# Editing an antibody against a glyoxalase-like protein

Our starting design is an antibody Fv whose heavy chain lies along one target helix, while its light chain reaches a second helix and nearby loops. The target is a putative Actinomycetes enzyme related to lactoylglutathione lyase.

Target sequence: MITGVAKVVVPVDDQERAKQFWTGAIGFNVVMDEVHGDERWIEVEAPDRSVVLVLSRRPSDEPRRQVPAALPHSNVFLTCEDIEQTYAELTGRGVRFPTPPAEMHFGMWSMFEDWEGTRFALGQWGSPSA

Starting design: VH: QVQLVQSGAEVKKPGSSVKVSCKASGYTSKFAFDHWVRQAPGQGLEWIGYIFPAKGLPEYNQKFKDKATITADESTNTAYMELSSLRSEDTAVYYCARIYPDGRYWGQGTLVTVSS VL: DIQMTQSPSTLSASVGDRVTITCSASSSNVDVHWYQQKPGKAPKLLIYTNDQLQSGVPARFSGSGSGTEFTLTISSLQPDDFATYYCHQQDVFSSTFGQGTKVEVK

Co-folded model of the target and the binder:
Amino acid sequence: MITGVAKVVVPVDDQERAKQFWTGAIGFNVVMDEVHGDERWIEVEAPDRSVVLVLSRRPSDEPRRQVPAALPHSNVFLTCEDIEQTYAELTGRGVRFPTPPAEMHFGMWSMFEDWEGTRFALGQWGSPSA
Amino acid sequence: QVQLVQSGAEVKKPGSSVKVSCKASGYTSKFAFDHWVRQAPGQGLEWIGYIFPAKGLPEYNQKFKDKATITADESTNTAYMELSSLRSEDTAVYYCARIYPDGRYWGQGTLVTVSS
Amino acid sequence: DIQMTQSPSTLSASVGDRVTITCSASSSNVDVHWYQQKPGKAPKLLIYTNDQLQSGVPARFSGSGSGTEFTLTISSLQPDDFATYYCHQQDVFSSTFGQGTKVEVK
Repeated sequence: MITGVAKVVVPVDDQERAKQFWTGAIGFNVVMDEVHGDERWIEVEAPDRSVVLVLSRRPSDEPRRQVPAALPHSNVFLTCEDIEQTYAELTGRGVRFPTPPAEMHFGMWSMFEDWEGTRFALGQWGSPSA
Repeated sequence: QVQLVQSGAEVKKPGSSVKVSCKASGYTSKFAFDHWVRQAPGQGLEWIGYIFPAKGLPEYNQKFKDKATITADESTNTAYMELSSLRSEDTAVYYCARIYPDGRYWGQGTLVTVSS
Repeated sequence: DIQMTQSPSTLSASVGDRVTITCSASSSNVDVHWYQQKPGKAPKLLIYTNDQLQSGVPARFSGSGSGTEFTLTISSLQPDDFATYYCHQQDVFSSTFGQGTKVEVK
């Protein structure tokens, strides 16, 4: 039987900059950074070990997907314990938030960009699902 | 209202070190980042680095990584920058700046003069 | 590192003039902040995050722009506005000031 989700792929234009962003600014931990043939395989893990992101190189000739400004590019939705503190820390490190923290019916919602302009949702969600 | 007061001007000989302080009045720095910026005579502004006092971890402009050491004392609401191995080219006004998500506040500057 | 290029380097103007200073970034994923500096004084924040007016700054100052091009405008220059102006960006990798624009009496 399938037992869970192992990894989520995050396409990036520059794997070294992405590694620096996710570890240095966001606070994920590197769990793998290896070269196999022509490919570099980078994995970064959330602090609570809930998810592993694969920072996968986007081909330079692939057009960036258009996404409405109100929506994230990535389907990886991030969480934090204290969104005001997290917002202050991330903006202080230079992370752009095109959507600052705002109250929604499901909790606090925000979007930040990586240095390439890819948007990720960050929230302090209302209640955990049972 | 946040106010930043820096330590006084310093005259130093080449090869020595200097430590500049920056005391913020009134507000605890839970969400603030303390930055250091220099301005050589007749020149523009040049970023040195910052510290997040709540976690005590500095980040540096690569140019200054071996020159500057940035620290903070959260209990006294004071940031520090130490410059080592001073040279005449380090003569500048050194500013601290406290940056919040919704505001940026600067100290009055500290002139460091390095002369033989 | 992101480069910030200001134009012009020096600007001669008279009281009452509309003054425009531009700042070009080498990358399109930046927010720009504007500072005023007078001789012997610390920089003073005018505009943060492209277009947000800092508290206590006169309404004749405004910021605009996005992408790689940003503008500081003084709608009607006052005697107190003769100064040097800097644009500034900070991203996760660097913090960069423009070279400055000196606004002086014509």

All structures here are models, and their effects on binding are computed, not measured. H: and L: mark the antibody's heavy and light chains, each numbered sequentially; unprefixed residues are the target's.

H:F31, H:F33, H:F52 and H:P101 cover the helix from Q85 to R93, where H:K55 forms a salt bridge with E89. L:V92 and L:F93 meet the helix carrying Q20 and F21. L:D31 pairs with R96, while L:N29 and L:Q90 hydrogen-bond to the backbone of W115 and G92, respectively. This design is our first incumbent, the best so far, on which each variant is built.

## H:L57E + H:D102H

Does the antibody attach better after H:L57E + H:D102H? Yes, it is predicted to, and both edits are carried forward.

In CDR-H2, H:L57 made no steady contact, whereas glutamate forms a salt bridge with R93. That plausibly helps, since R93 also lies near the positive H:K55. L:V92 loses contact with G94. H:102 makes no steady contact before or after, though its share of the gain cannot be separated.

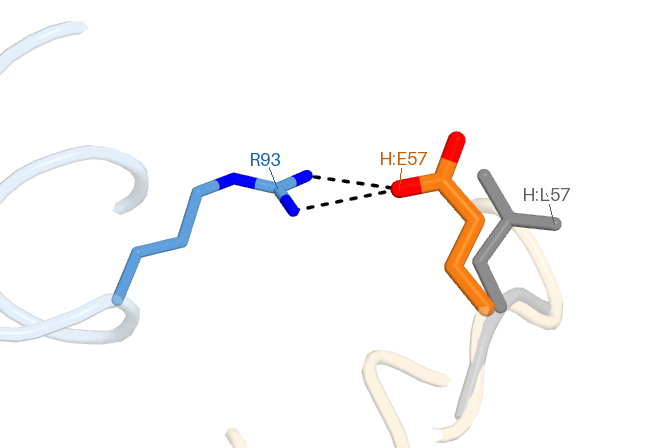
H:L57E beside R93, with the old side chain gray, the new one orange and target residues blue. Dashes in these pictures mark polar contacts in a single prediction; the text counts only contacts that most of the models share.

## H:Y50E + L:F93G

Is H:Y50E + L:F93G an upgrade? No, a large predicted downgrade.

L:F93 rested against R17, Q20 and W115, and glycine has no side chain to replace it. H:E50 also gives up the tyrosine's faint contact with G92 and R93. The pose shifts, bringing new contacts for H:F31 and H:F52 but breaking the H:E57 salt bridge and the L:N29 hydrogen bond.

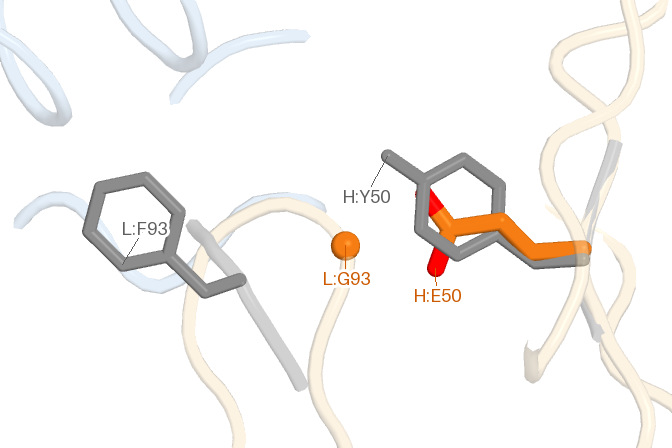
L:F93G + H:Y50E, with the old binder laid onto the new pose.

## H:K30Q + L:N29T

Would you call H:K30Q + L:N29T a stronger or weaker binder? Much weaker, by prediction.

The variant has no reliable placement, so we can reason only from the old contacts. H:K30 merely grazed Q85, while L:N29, in CDR-L1, bonded to the W115 backbone. Threonine is polar too, but may lack the reach.

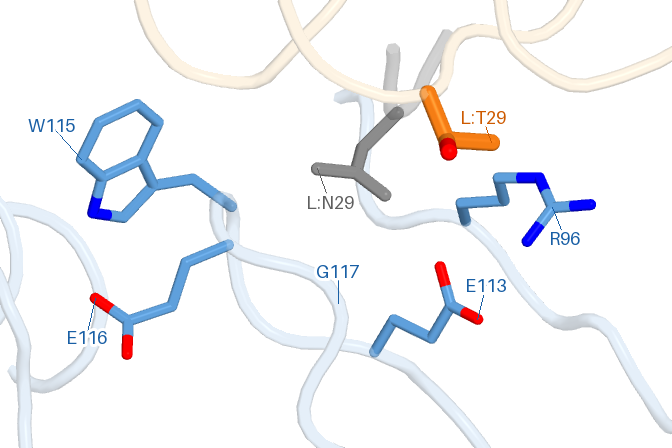
L:N29T with R96, W115 and neighboring target residues.

## L:N29K + L:Q90F

Should we expect L:N29K + L:Q90F to boost binding? No, expect a steep decline.

Both original amides bonded to target backbone, at W115 and G92. Phenylalanine cannot replace such a bond, and lysine has a different length and charge. That may explain why the model finds no convincing pose.

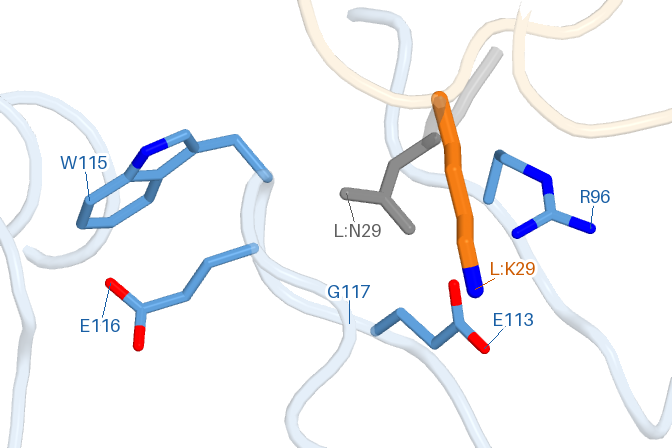
L:N29K laid onto the earlier pose, near W115 and E116.

## H:F52W + L:F93E

Is H:F52W + L:F93E worse at binding than the incumbent? Yes, it is predicted to be far worse.

No dependable pose emerges. Glutamate might seem suited to R17, but it sacrifices the ring that also covered Q20 and W115. Tryptophan adds bulk where H:F52 lay against E89. Either could be responsible.

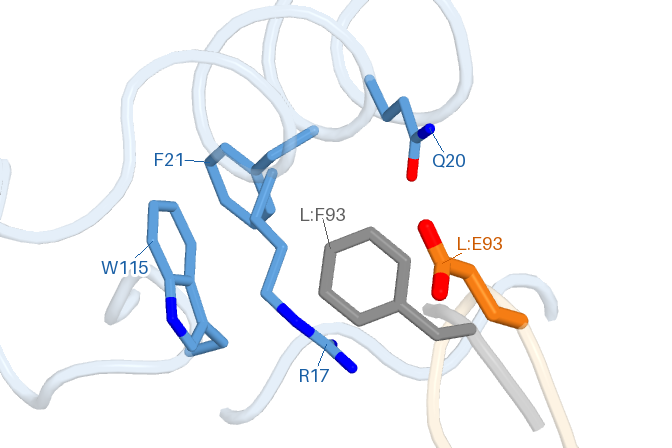
L:F93E laid onto the earlier pose, near R17, Q20, F21 and W115.

## H:F33K + L:D31T

Does H:F33K + L:D31T attach better? No, far less well in the model.

H:F33, in CDR-H1, spread across E89, G92 and R93. Glycine leaves the helix surface open, which probably suits a flat ring better than lysine. Threonine also removes the charge that paired L:D31 with R96, and the placement becomes uncertain.

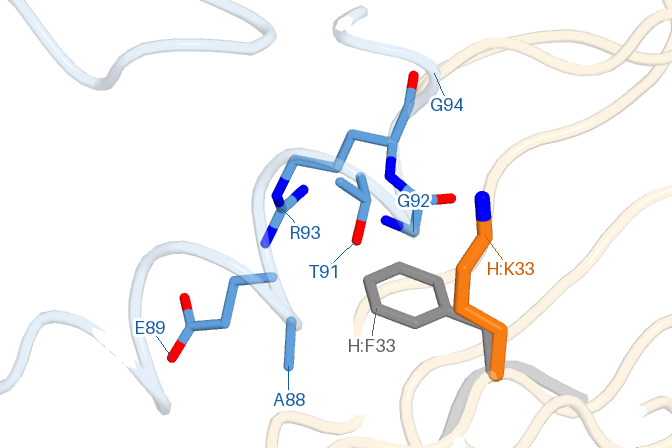
H:F33K laid onto the earlier pose, near E89, G92 and R93.

## L:D31S + L:F93M

Is L:D31S + L:F93M an upgrade? No, the computed downgrade is large.

Serine trades the R96 salt bridge for a hydrogen bond to the G94 backbone. Methionine keeps Q20 but loses R17 and W115, suggesting that hydrophobicity alone is not enough. Despite some new contacts elsewhere, H:E57 loses its salt bridge and L:V92 leaves F21.

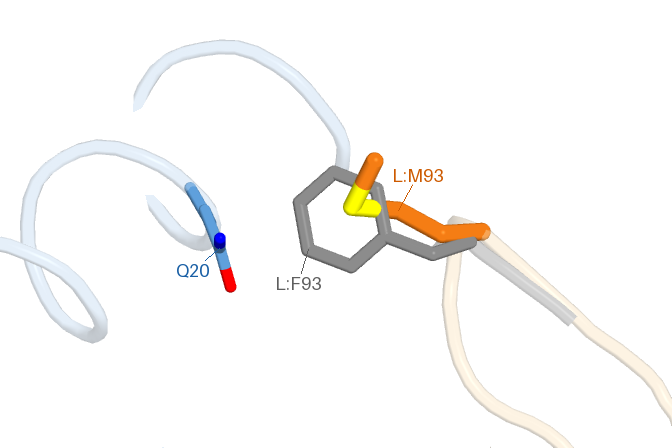
L:F93M beside Q20, with the old binder laid onto the new pose.

## H:F33H + L:D31S

Stronger or weaker with H:F33H + L:D31S? The prediction is much weaker.

Histidine keeps a ring over G92, though a smaller, more polar one, and serine again removes the countercharge to R96. With no trustworthy pose, we cannot divide the blame.

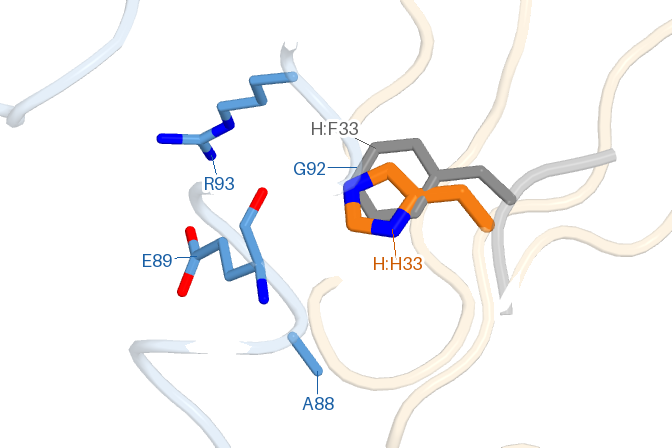
H:F33H with A88, E89, G92 and R93.

## H:K30N + L:D31Y

Should H:K30N + L:D31Y boost binding? No, expect a sharp fall.

The model cannot settle on a pose. Tyrosine could in principle stack against R96, but cannot reproduce the salt bridge. That seems a likelier cost than losing the light touch of H:K30 on Q85.

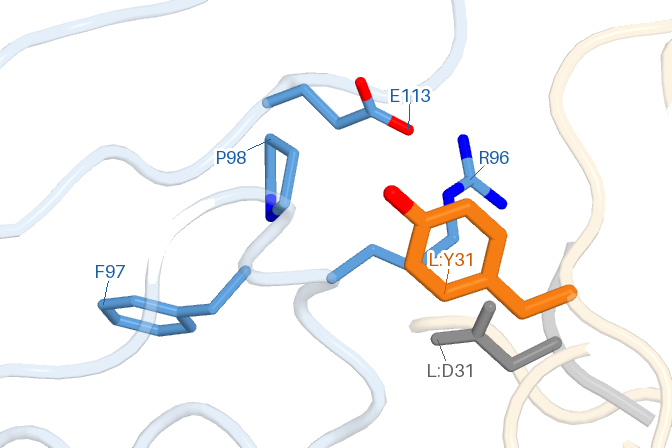
L:D31Y with R96, F97, P98 and E113.

## H:F33D + H:Y50S

Is H:F33D + H:Y50S worse than the incumbent? Yes, predicted binding is far worse.

Two rings near G92 and R93 become small polar groups, and no reliable pose remains. Aspartate could attract R93, but would also face E89 and probably leave the helix poorly covered.

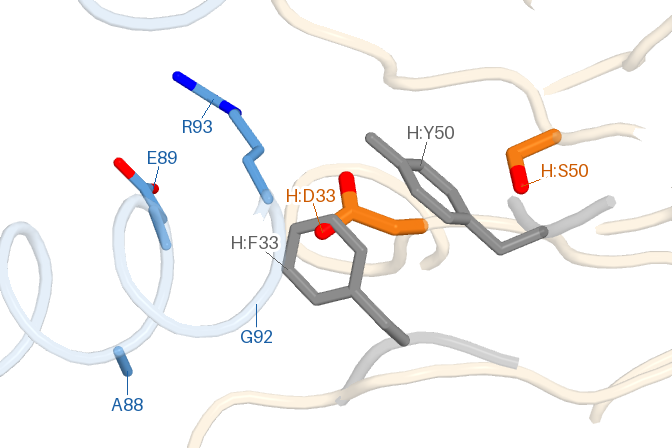
H:F33D + H:Y50S with A88, E89, G92 and R93.

## L:N29W + L:D31Y

Does the antibody attach better with L:N29W + L:D31Y? No, it is expected to attach far less well.

Bulky aromatics replace the short polar side chains that held the W115 backbone and R96. The placement is uncertain, but this patch seems to favor specific polar pairing over added surface.

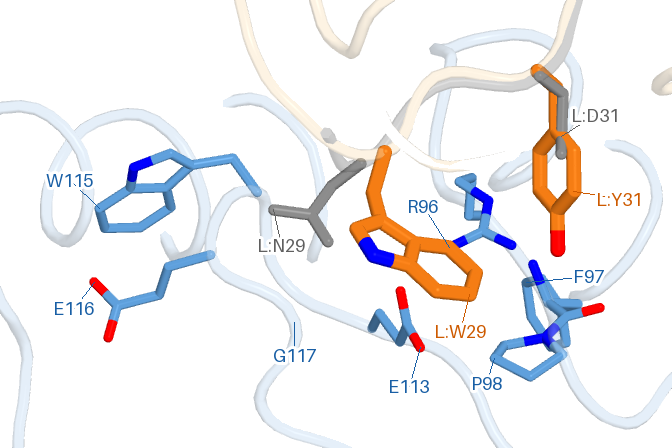
L:N29W + L:D31Y laid onto the earlier pose, near R96 and W115.

## H:K30N + L:V92H

Is H:K30N + L:V92H an upgrade? No, a predicted downgrade.

H:N30 grazes Q85 just as lysine did. In CDR-L3, histidine gains backbone hydrogen bonds to Q20 and R93 and touches G24 and A25, but loses valine's contacts with F21 and V95. L:Q90 also leaves G94. The new bonds apparently do not repay the lost nonpolar fit.

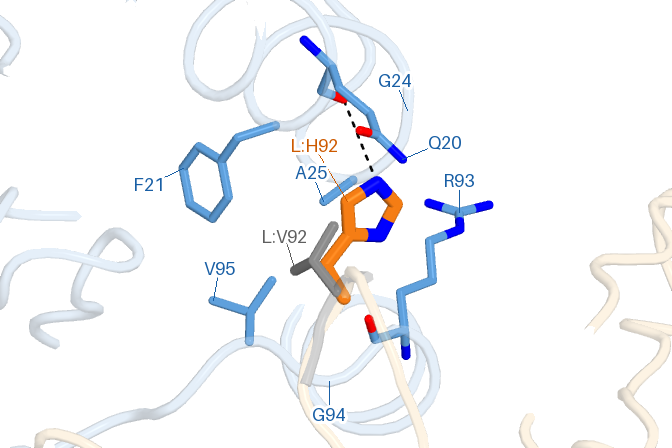
L:V92H among Q20, F21, A25, R93 and V95.

## H:F31L + H:P101V

Would H:F31L + H:P101V make a stronger or weaker binder? Stronger, by prediction, and this becomes the incumbent.

Leucine keeps the phenylalanine's contacts with Q85 and A88, while valine, in CDR-H3, keeps the proline's contact with A88. Branched aliphatic groups may fit this small alanine well, but the unchanged partners do not explain the gain.

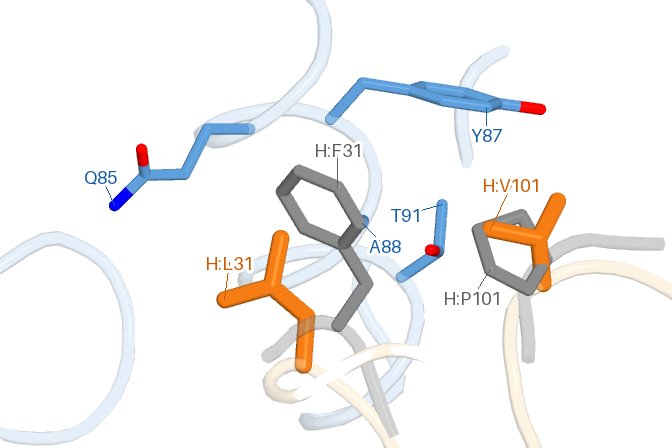
H:F31L + H:P101V with Q85, Y87, A88 and T91.

## H:F33R + H:Y100W

Should we expect a boost from H:F33R + H:Y100W? No, expect a large decline.

Arginine could pair with E89, but puts positive charge near R93 and removes the ring over G92. Tryptophan may crowd the spot where H:Y100 now meets A88. Neither idea can be checked, as no firm pose emerges.

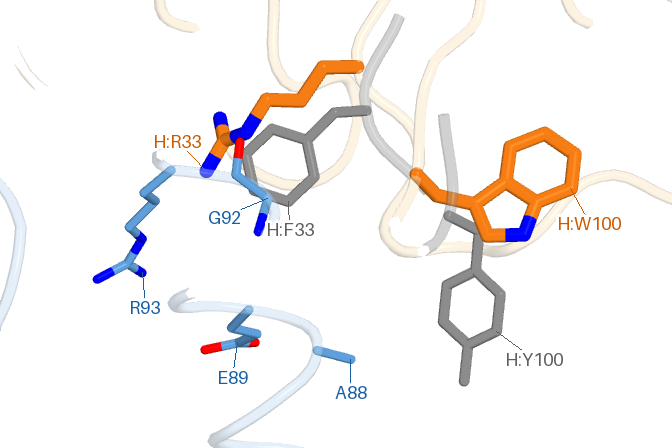
H:F33R + H:Y100W with A88, E89, G92 and R93.

## L:V92R + L:F93Y

Is L:V92R + L:F93Y worse than the incumbent? Yes, far worse in the prediction.

The model has no credible placement for it. Tyrosine preserves the ring that met R17, Q20 and W115, so suspicion falls more on arginine, long and charged where valine nestled among F21, A25, G94 and V95.

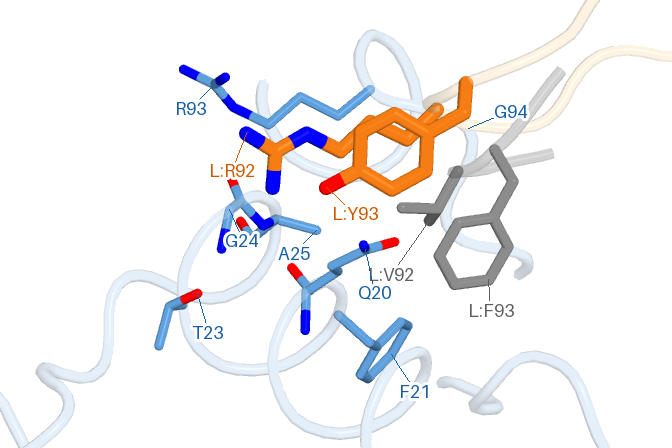
L:V92R + L:F93Y laid onto the earlier pose, near Q20, F21, A25 and R93.

## H:P58T + L:V30I

Does H:P58T + L:V30I attach better? Yes, it is predicted to, and both edits are kept.

H:58 makes no steady contact either way, and L:I30 only brushes R96, as valine did. Elsewhere, H:V101 gains contact with Y87. The loops may settle differently, but the edited residues' own contacts offer no explanation.

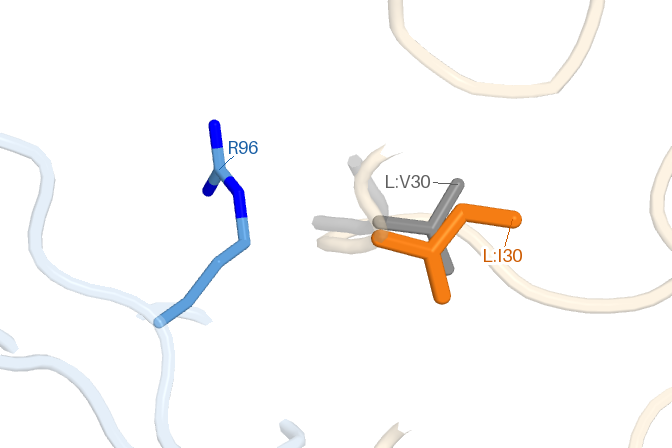
L:V30I beside R96.

## H:L31Y + L:V92R

Is H:L31Y + L:V92R an upgrade? No, a large predicted downgrade.

Tyrosine keeps Q85 and A88 and adds a hydrogen bond to Q85. L:R92 makes backbone hydrogen bonds with G24 and R93, but abandons valine's nonpolar partners and brings its charge close to R93. L:Q90 loses G94 and L:F93 loses R17. As with histidine, polar contacts seem a poor exchange here.

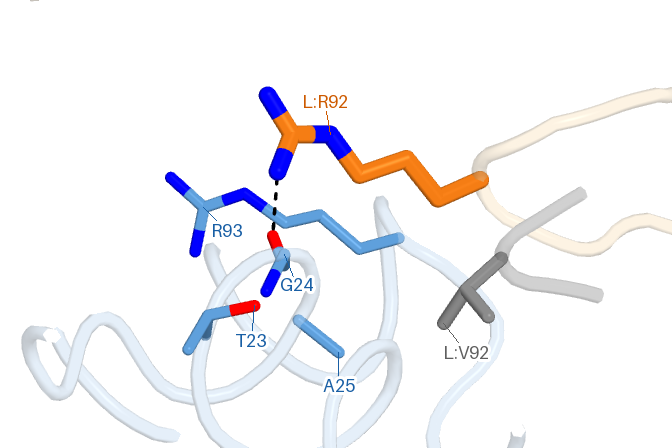
L:V92R near T23, G24, A25 and R93, with the old binder laid onto the new pose.

## The final design and what the target wants

The best design carries H:F31L + H:L57E + H:P58T + H:P101V + H:D102H + L:V30I. Its modelled interface is confident, and it is predicted to bind far better than the start.

Final design: VH: QVQLVQSGAEVKKPGSSVKVSCKASGYTSKLAFDHWVRQAPGQGLEWIGYIFPAKGETEYNQKFKDKATITADESTNTAYMELSSLRSEDTAVYYCARIYVHGRYWGQGTLVTVSS VL: DIQMTQSPSTLSASVGDRVTITCSASSSNIDVHWYQQKPGKAPKLLIYTNDQLQSGVPARFSGSGSGTEFTLTISSLQPDDFATYYCHQQDVFSSTFGQGTKVEVK

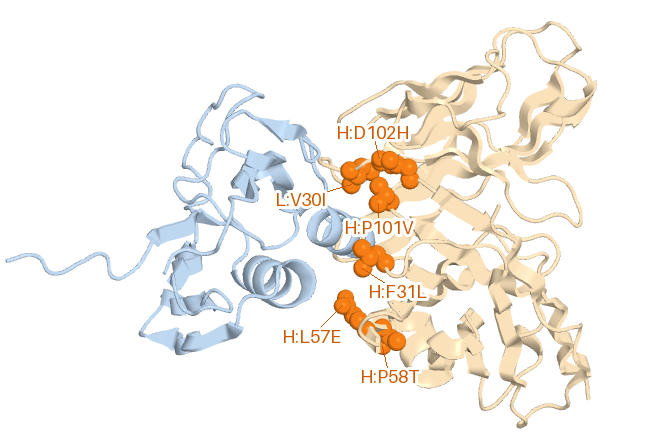
The final complex, target pale blue and binder pale orange, with side chains that differ from the start as orange spheres.

Because edits came in pairs, each position's preference is an inference. Along the Q85–R93 helix, the predictions favor phenylalanine at H:33 over G92 and aliphatic side chains at H:31 and H:101 around A88, with H:F52 and H:K55 retained against E89. They favor acids facing the arginines: H:E57 for R93 and L:D31 for R96.

On the light chain, they also favor a compact hydrophobe at L:92 against F21, A25 and V95, phenylalanine at L:93 against R17, Q20 and W115, and the backbone-bonding amides L:N29 and L:Q90. They argue against polar or charged replacements at H:33 and L:92, removing the L:93 ring, and giving up the R96 salt bridge, even when new hydrogen bonds appear in return.